# Editing a minibinder against a TonB C-terminal domain-containing protein

Target, a TonB C-terminal domain-containing protein from Candidatus Desantisbacteria: MGEAGGKGMTEQAEEEIIADVSDLDSPIRVIKYIGVECPFLSYKGMKGLILLKILIDGDGNPVRIEIIRNDLEQFPSFSENAIKAVRKWQFSKPMINNSPVCVWYILPIRFKG

Starting binder: QKEGFELVIEKSESSNRVNVYVIPEDEGFGPSEFVLFVFSESTFDELKDKLLKIEDYEEVKKFLEENQ

The predicted pose of the binder on its target:
Amino acid sequence: MGEAGGKGMTEQAEEEIIADVSDLDSPIRVIKYIGVECPFLSYKGMKGLILLKILIDGDGNPVRIEIIRNDLEQFPSFSENAIKAVRKWQFSKPMINNSPVCVWYILPIRFKG
Amino acid sequence: QKEGFELVIEKSESSNRVNVYVIPEDEGFGPSEFVLFVFSESTFDELKDKLLKIEDYEEVKKFLEENQ
């Protein structure tokens, strides 16, 4: 009964091969797109860039989403709405030599009011 | 200053490559298209100072294409 080692094993991706986008046979494309809802009715003079780092599995599914830059962090609903939408997207399958891999993909989300 | 675009520079975790994303300015809210250029770390070190001085979107793309 002494299996106390829960060092994040329950959340580990099983693909185990995480590639760089520059090594893929073809660039990642968005296959199924759901629009990102803007949280404000009026946003005069606001602008910024949000960078999402998305782990895409070999089937093209976004399985992890991390924020690596957020120029709009004082208004959390911008990044929250972006992540909500991207979770529902479908990407092209990342392949190296016709074999599926996982890949970290950078998605820029730009706002300009 | 830069006019109509931003640069994002990412060192690859698995290689000696530097990924340069050129992200055009776009109105509204949503995903932005970008162009990706890939360099060796040594090539990027040579071009970095000139790259960071370019303020025009078409000029920066041309510069990166010529040094790729």

All structures and binding effects here are computed rather than measured, and may be mistaken.

## The loop around binder position 29 and the neighbouring strands

Step 1. Which bin fits the binder edits E25->H/F29->L/G30->S/L36->K: stronger binder, weaker binder, or no change?

Result: A much weaker predicted binder, with no reliable placement on the target. Originally, binder F29 fills a largely hydrophobic target patch including V36, F78, I109 and F111, G30 pairs backbones with target R110, and E25 forms a salt bridge with target K112. Disturbing this loop may explain the loss. The starting design remains the incumbent, the best so far.

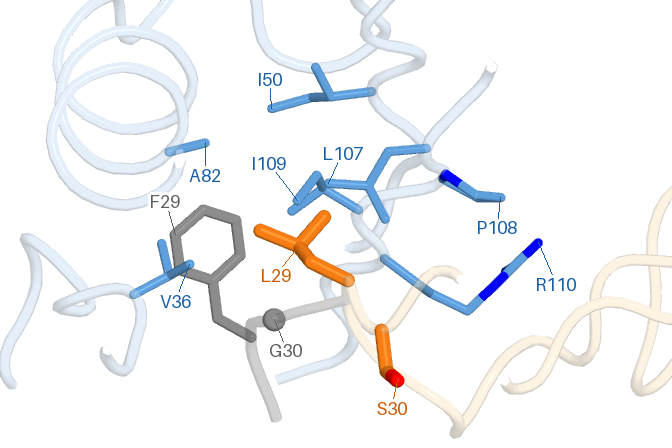
F29->L/G30->S overlaid on the earlier pose near target V36, I109 and R110, with old side chains gray, new ones orange and target residues blue. Here and below, any dashes link polar atoms that lie close in one sampled model; the text follows the consensus of the predictions, so the two can differ.

Step 2. Does E10->D/N19->H/V38->T weaken the interaction?

Result: No, the modelled interaction tightens, and this becomes the incumbent. Binder H19 keeps the hydrogen bond to target D20 and adds packing against V21. Binder D10 and T38 retain contact with target I106 and S22, respectively. Histidine's ring plausibly helps, though its effect is not isolated.

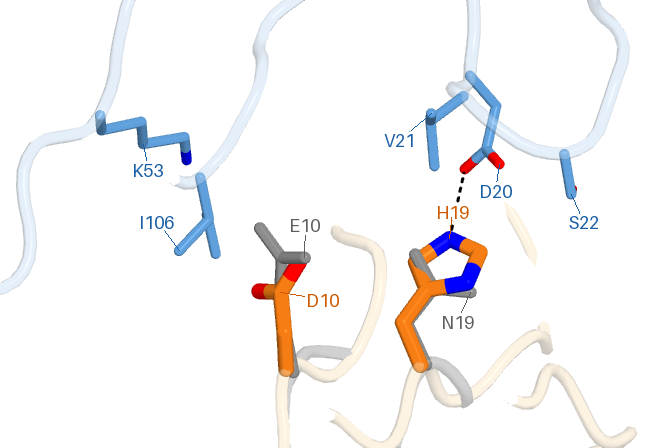
N19->H/E10->D beside target D20, V21 and I106.

Step 3. Is binding preserved, improved, or reduced following E6->R/R17->Y/F29->H?

Result: Sharply reduced in the prediction, with no dependable pose. In the incumbent, binder E6 pairs with target R69, and binder R17 with target D23. Reversing one charge and removing the other probably spoils both attractions, while histidine brings polarity to the hydrophobic patch.

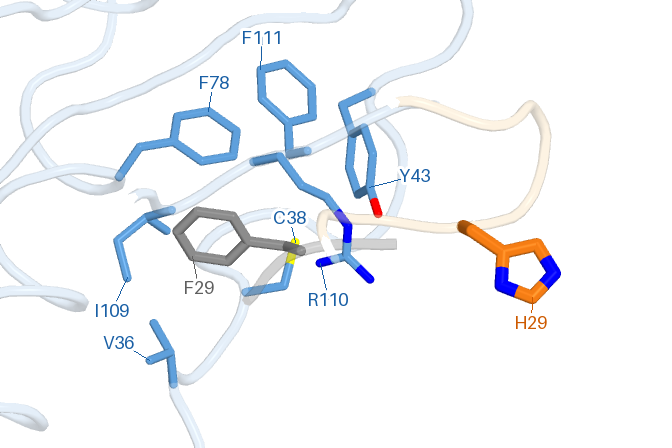
F29->H overlaid on the earlier pose near target V36, F78 and F111.

Step 4. Does E6->D/D10->V/Y21->G weaken or strengthen binding?

Result: It greatly weakens predicted binding. Binder position 6 switches its salt bridge from target R69 to R110, and binder V10 still meets target I106. Glycine removes the binder's Y21 ring from I106 and may also loosen the strand.

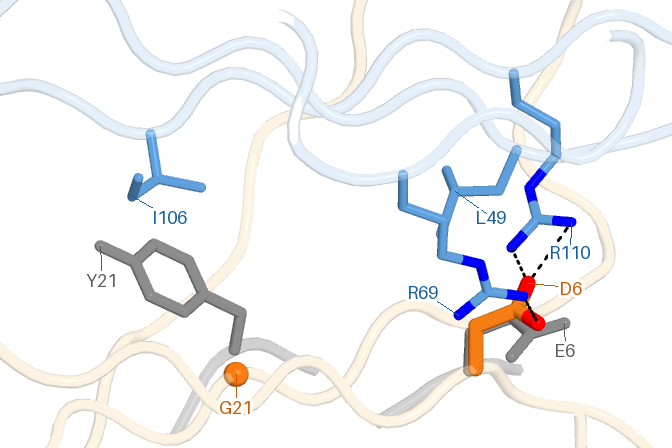
E6->D/Y21->G with target R69, I106 and R110.

Step 5. Is F29->V/F34->V worth pursuing for binding?

Result: No, it is predicted to bind far worse. Binder V29 reaches only target V36 and F111, while binder V34 keeps target P108 but loses Y105. The loop's backbone bonds from G28 and G30 also disappear. Short, branched valines may both cover less surface and distort the loop.

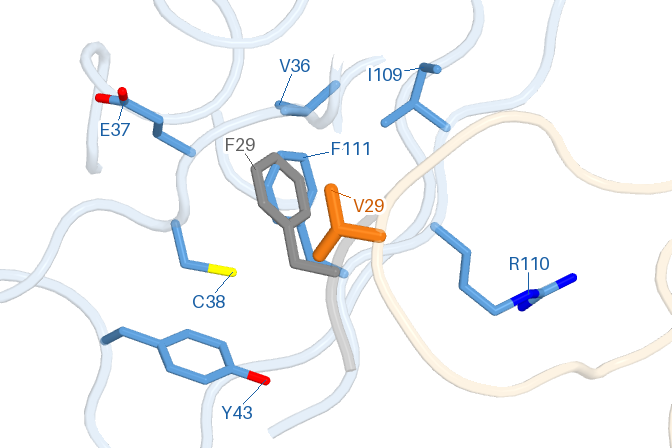
F29->V near target V36, I109 and F111.

Step 6. Where does I23->H/E27->D/F29->L/F34->E belong: stronger binder, weaker binder, or no change?

Result: A far weaker binder by prediction, and its position is uncertain. Binder I23 and F34 both rest against target P108 in the incumbent, and polar replacements probably suit that nonpolar ring poorly.

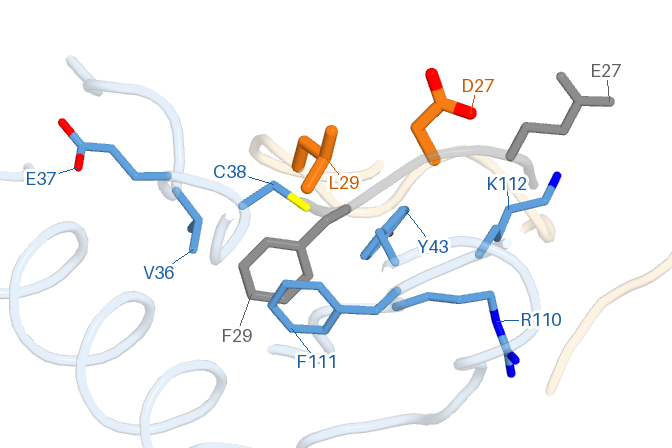
F29->L/E27->D near target V36, F111 and K112.

## The binder's first strand

Step 7. Does E6->A/V8->L weaken the interaction?

Result: Yes, the computed interaction is much weaker. Binder A6 loses the salt bridge to target R69 and only grazes L49. Binder L8 keeps target L51 and reaches I106, but that extra packing apparently cannot replace the charge pair, or brings strain of its own.

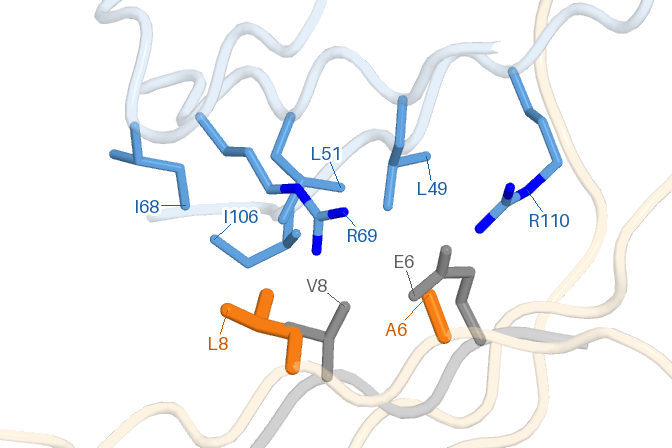
V8->L/E6->A beside target L49, L51, R69 and I106.

## The loop facing target K112 and the flanking strands

Step 8. Following E27->Q/G28->P/F29->P/S32->A, is binding preserved, improved, or reduced?

Result: Predicted binding is roughly preserved, and the incumbent stays. Binder P29 leaves the hydrophobic patch, and P28 cannot donate a backbone hydrogen bond. Meanwhile, binder Q27 and I23 gain backbone bonds to target K112 and R110, and binder D10 pairs with target K53. These gains may offset the lost packing.

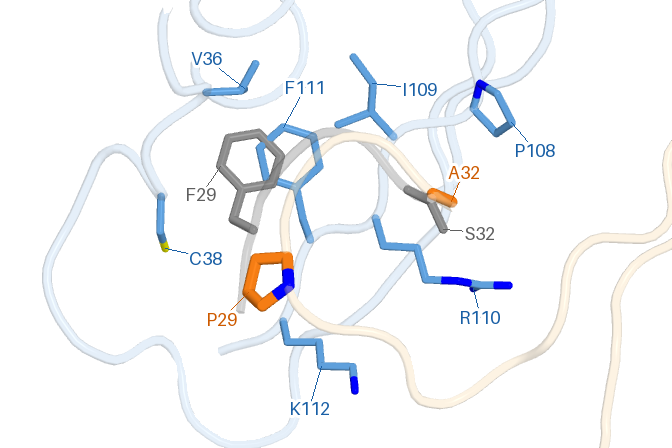
F29->P/S32->A near target P108, R110 and K112.

Step 9. Does E6->L/R17->A/F29->Y/L36->F strengthen or weaken binding?

Result: It weakens modelled binding severely, leaving no trustworthy pose. The binder gives up the charges that pair with target R69 and D23, a plausible cause, although the new aromatic side chains may also contribute.

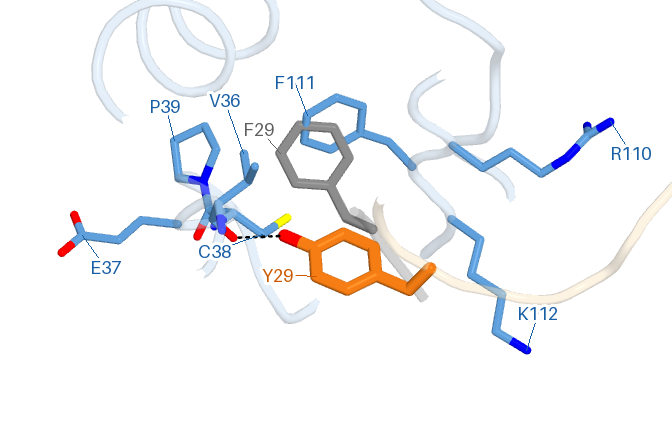
F29->Y near target V36, C38 and F111.

Step 10. Is the F29->S/L36->R variant worth pursuing?

Result: Yes, it is expected to bind better and becomes the incumbent. Binder S29 trades the hydrophobic patch for a hydrogen bond to the backbone of target K112. Binder R36 lies against target V21, which leucine hardly reaches. As in step 8, binder D10 and I23 gain bonds to target K53 and R110, suggesting that the binder settles differently once position 29 leaves the patch.

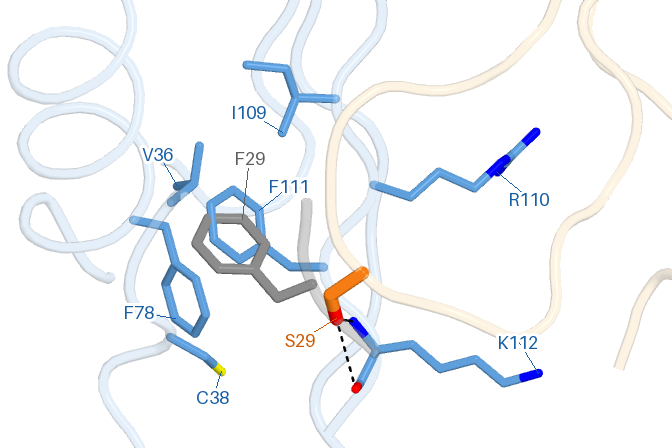
F29->S with target V36, F111 and K112.

Step 11. Which bin takes E6->D/E27->Q/G28->E/S32->A: stronger binder, weaker binder, or no change?

Result: A stronger predicted binder, so these edits carry forward. Binder D6 forms salt bridges with both target R69 and R110, where glutamate pairs only with R69. Binder D26 now pairs with target K112, and binder A32 keeps the backbone bond to target P108. The new Q27 and E28 merely brush the target. Better charge pairing may explain the gain.

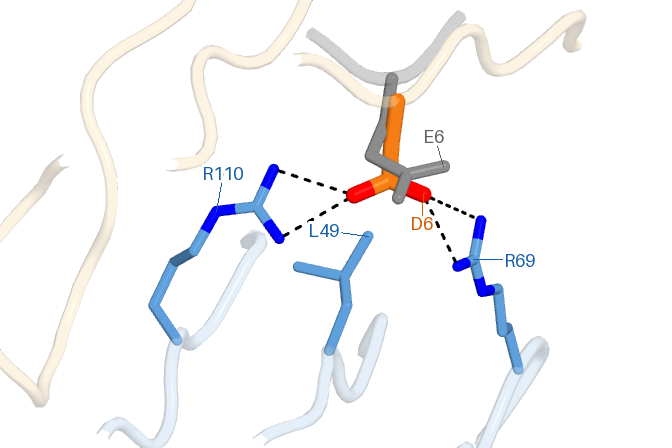
E6->D beside target L49, R69 and R110.

## The surface around target D20

Step 12. Does V8->D/S15->Y/H19->W/T38->L weaken the interaction?

Result: Yes, by a large predicted margin. Binder Y15 and W19 still touch the target but lose the hydrogen bonds to its D20, and binder L38 leaves target S22. The binder's S12 and E13 lose their polar contacts too. Binder D8 gains a salt bridge to target R69, yet sets a charge against nonpolar L51. Bulk seems a poor substitute for this hydrogen-bond network.

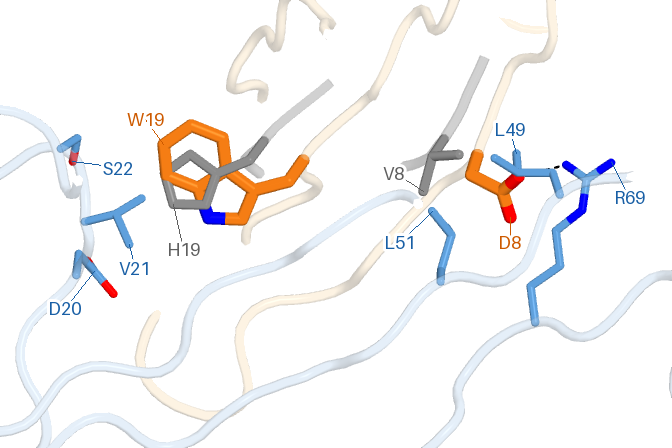
H19->W/V8->D near target D20, V21, L51 and R69.

Step 13. Is binding preserved, improved, or reduced by S14->V/E25->K/D45->E?

Result: About preserved in the model, so the incumbent stands. Binder V14 exchanges hydrogen bonds to the backbone of target A19 and D20 for packing, apparently an even trade. Binder K25 still leans on target R110, and binder position 45 makes no lasting contact either way.

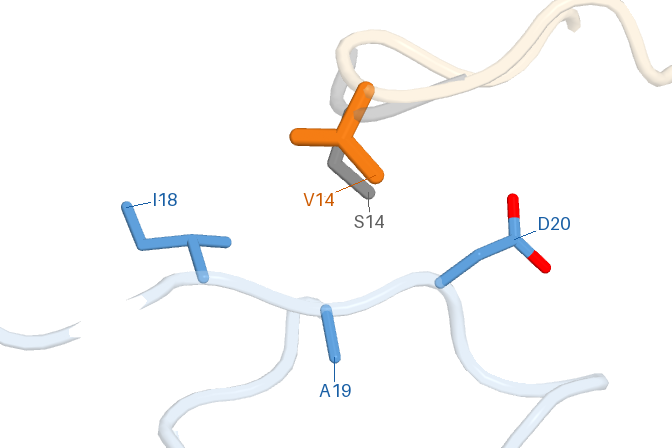
S14->V beside target I18, A19 and D20.

## The strands and loops between target R110 and D20

Step 14. Does E25->K/E33->K weaken or strengthen binding?

Result: Neither; predicted binding is about steady, and the edits are not kept. Binder position 25 contacts target R110 with either charge, and binder position 33 has no stable partner. Binder E28 replaces D26 in pairing with target K112, suggesting that the loop's acids can cover for each other.

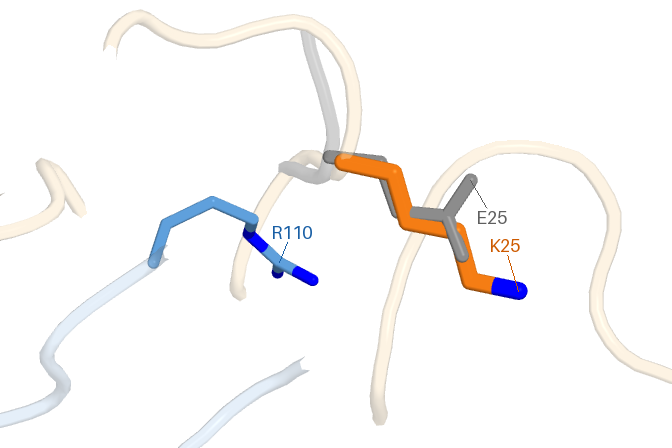
E25->K beside target R110.

Step 15. Is D6->S/S14->H/R17->S/I23->G worth pursuing for binding?

Result: No, its computed binding is far worse, and no convincing pose emerges. Serines cannot reproduce binder D6's salt bridges to target R69 and R110, or binder R17's to target D20 and D23. Glycine removes the side chain covering target P108. These losses probably compound.

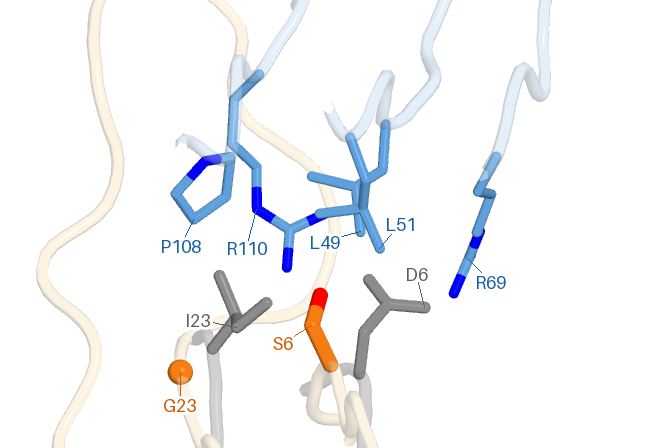
D6->S/I23->G overlaid on the earlier pose near target R69, P108 and R110.

Step 16. How does H19->K/E25->Q/P31->I sort: stronger binder, weaker binder, or no change?

Result: A much weaker binder in the prediction. Binder K19 gains a salt bridge to target D20, binder I31 adds target L107, and binder Q25 stays on target R110, so the edited residues' contacts do not explain the drop. However, binder S12 loses target D20, and binder E13 loses its bonds to target K53 and W104. Step 12 shares these losses, hinting that H19 helps position that loop.

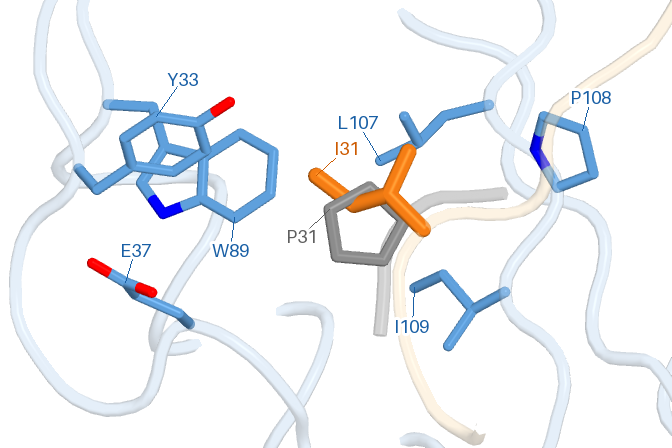
P31->I beside target Y33, W89 and L107.

## The whole interface

The best design comes from step 11, includes the edits of steps 2 and 10, and is predicted to bind far better than the start.

Final binder: QKEGFDLVIDKSESSNRVHVYVIPEDQESGPAEFVRFTFSESTFDELKDKLLKIEDYEEVKKFLEENQ

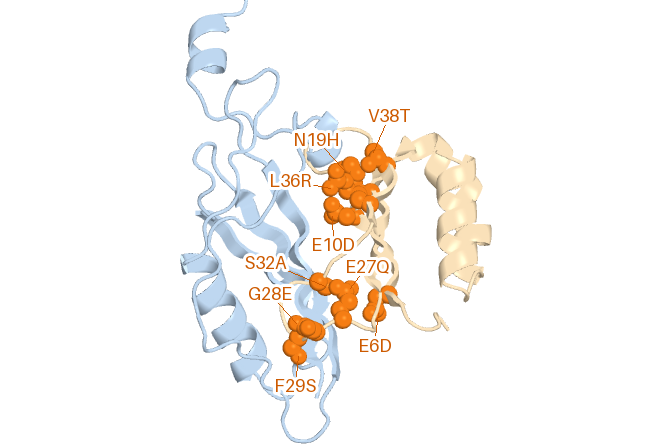
The final complex, with the target pale blue, the binder pale orange and side chains that differ from the start as orange spheres.

The predictions favor complementary charges: an acid at binder position 6 for target R69 and R110, acids at binder 10 and 13 for target K53, and arginine at binder 17 for target D20 and D23. Around target D20, they favor the hydrogen bonds of binder S12, S15 and H19, with binder R36 and T38 resting on target V21 and S22.

They also favor nonpolar or aromatic cover from binder V8, Y21, I23 and F34 over target L51, I106, P108 and Y105. Binder P31 sits against target Y33 and W89, flanked by backbone bonds from binder G30 and A32. Despite its extensive packing, binder F29 is dispensable: serine there, together with R36, does better. Binder positions 14, 25, 33 and 45 tolerate some change.

The changes to avoid are removing the binder's charges at 6 or 17, stripping its nonpolar cover, and replacing H19 with tryptophan or lysine. Because every step combines edits, these preferences for individual positions remain inferences.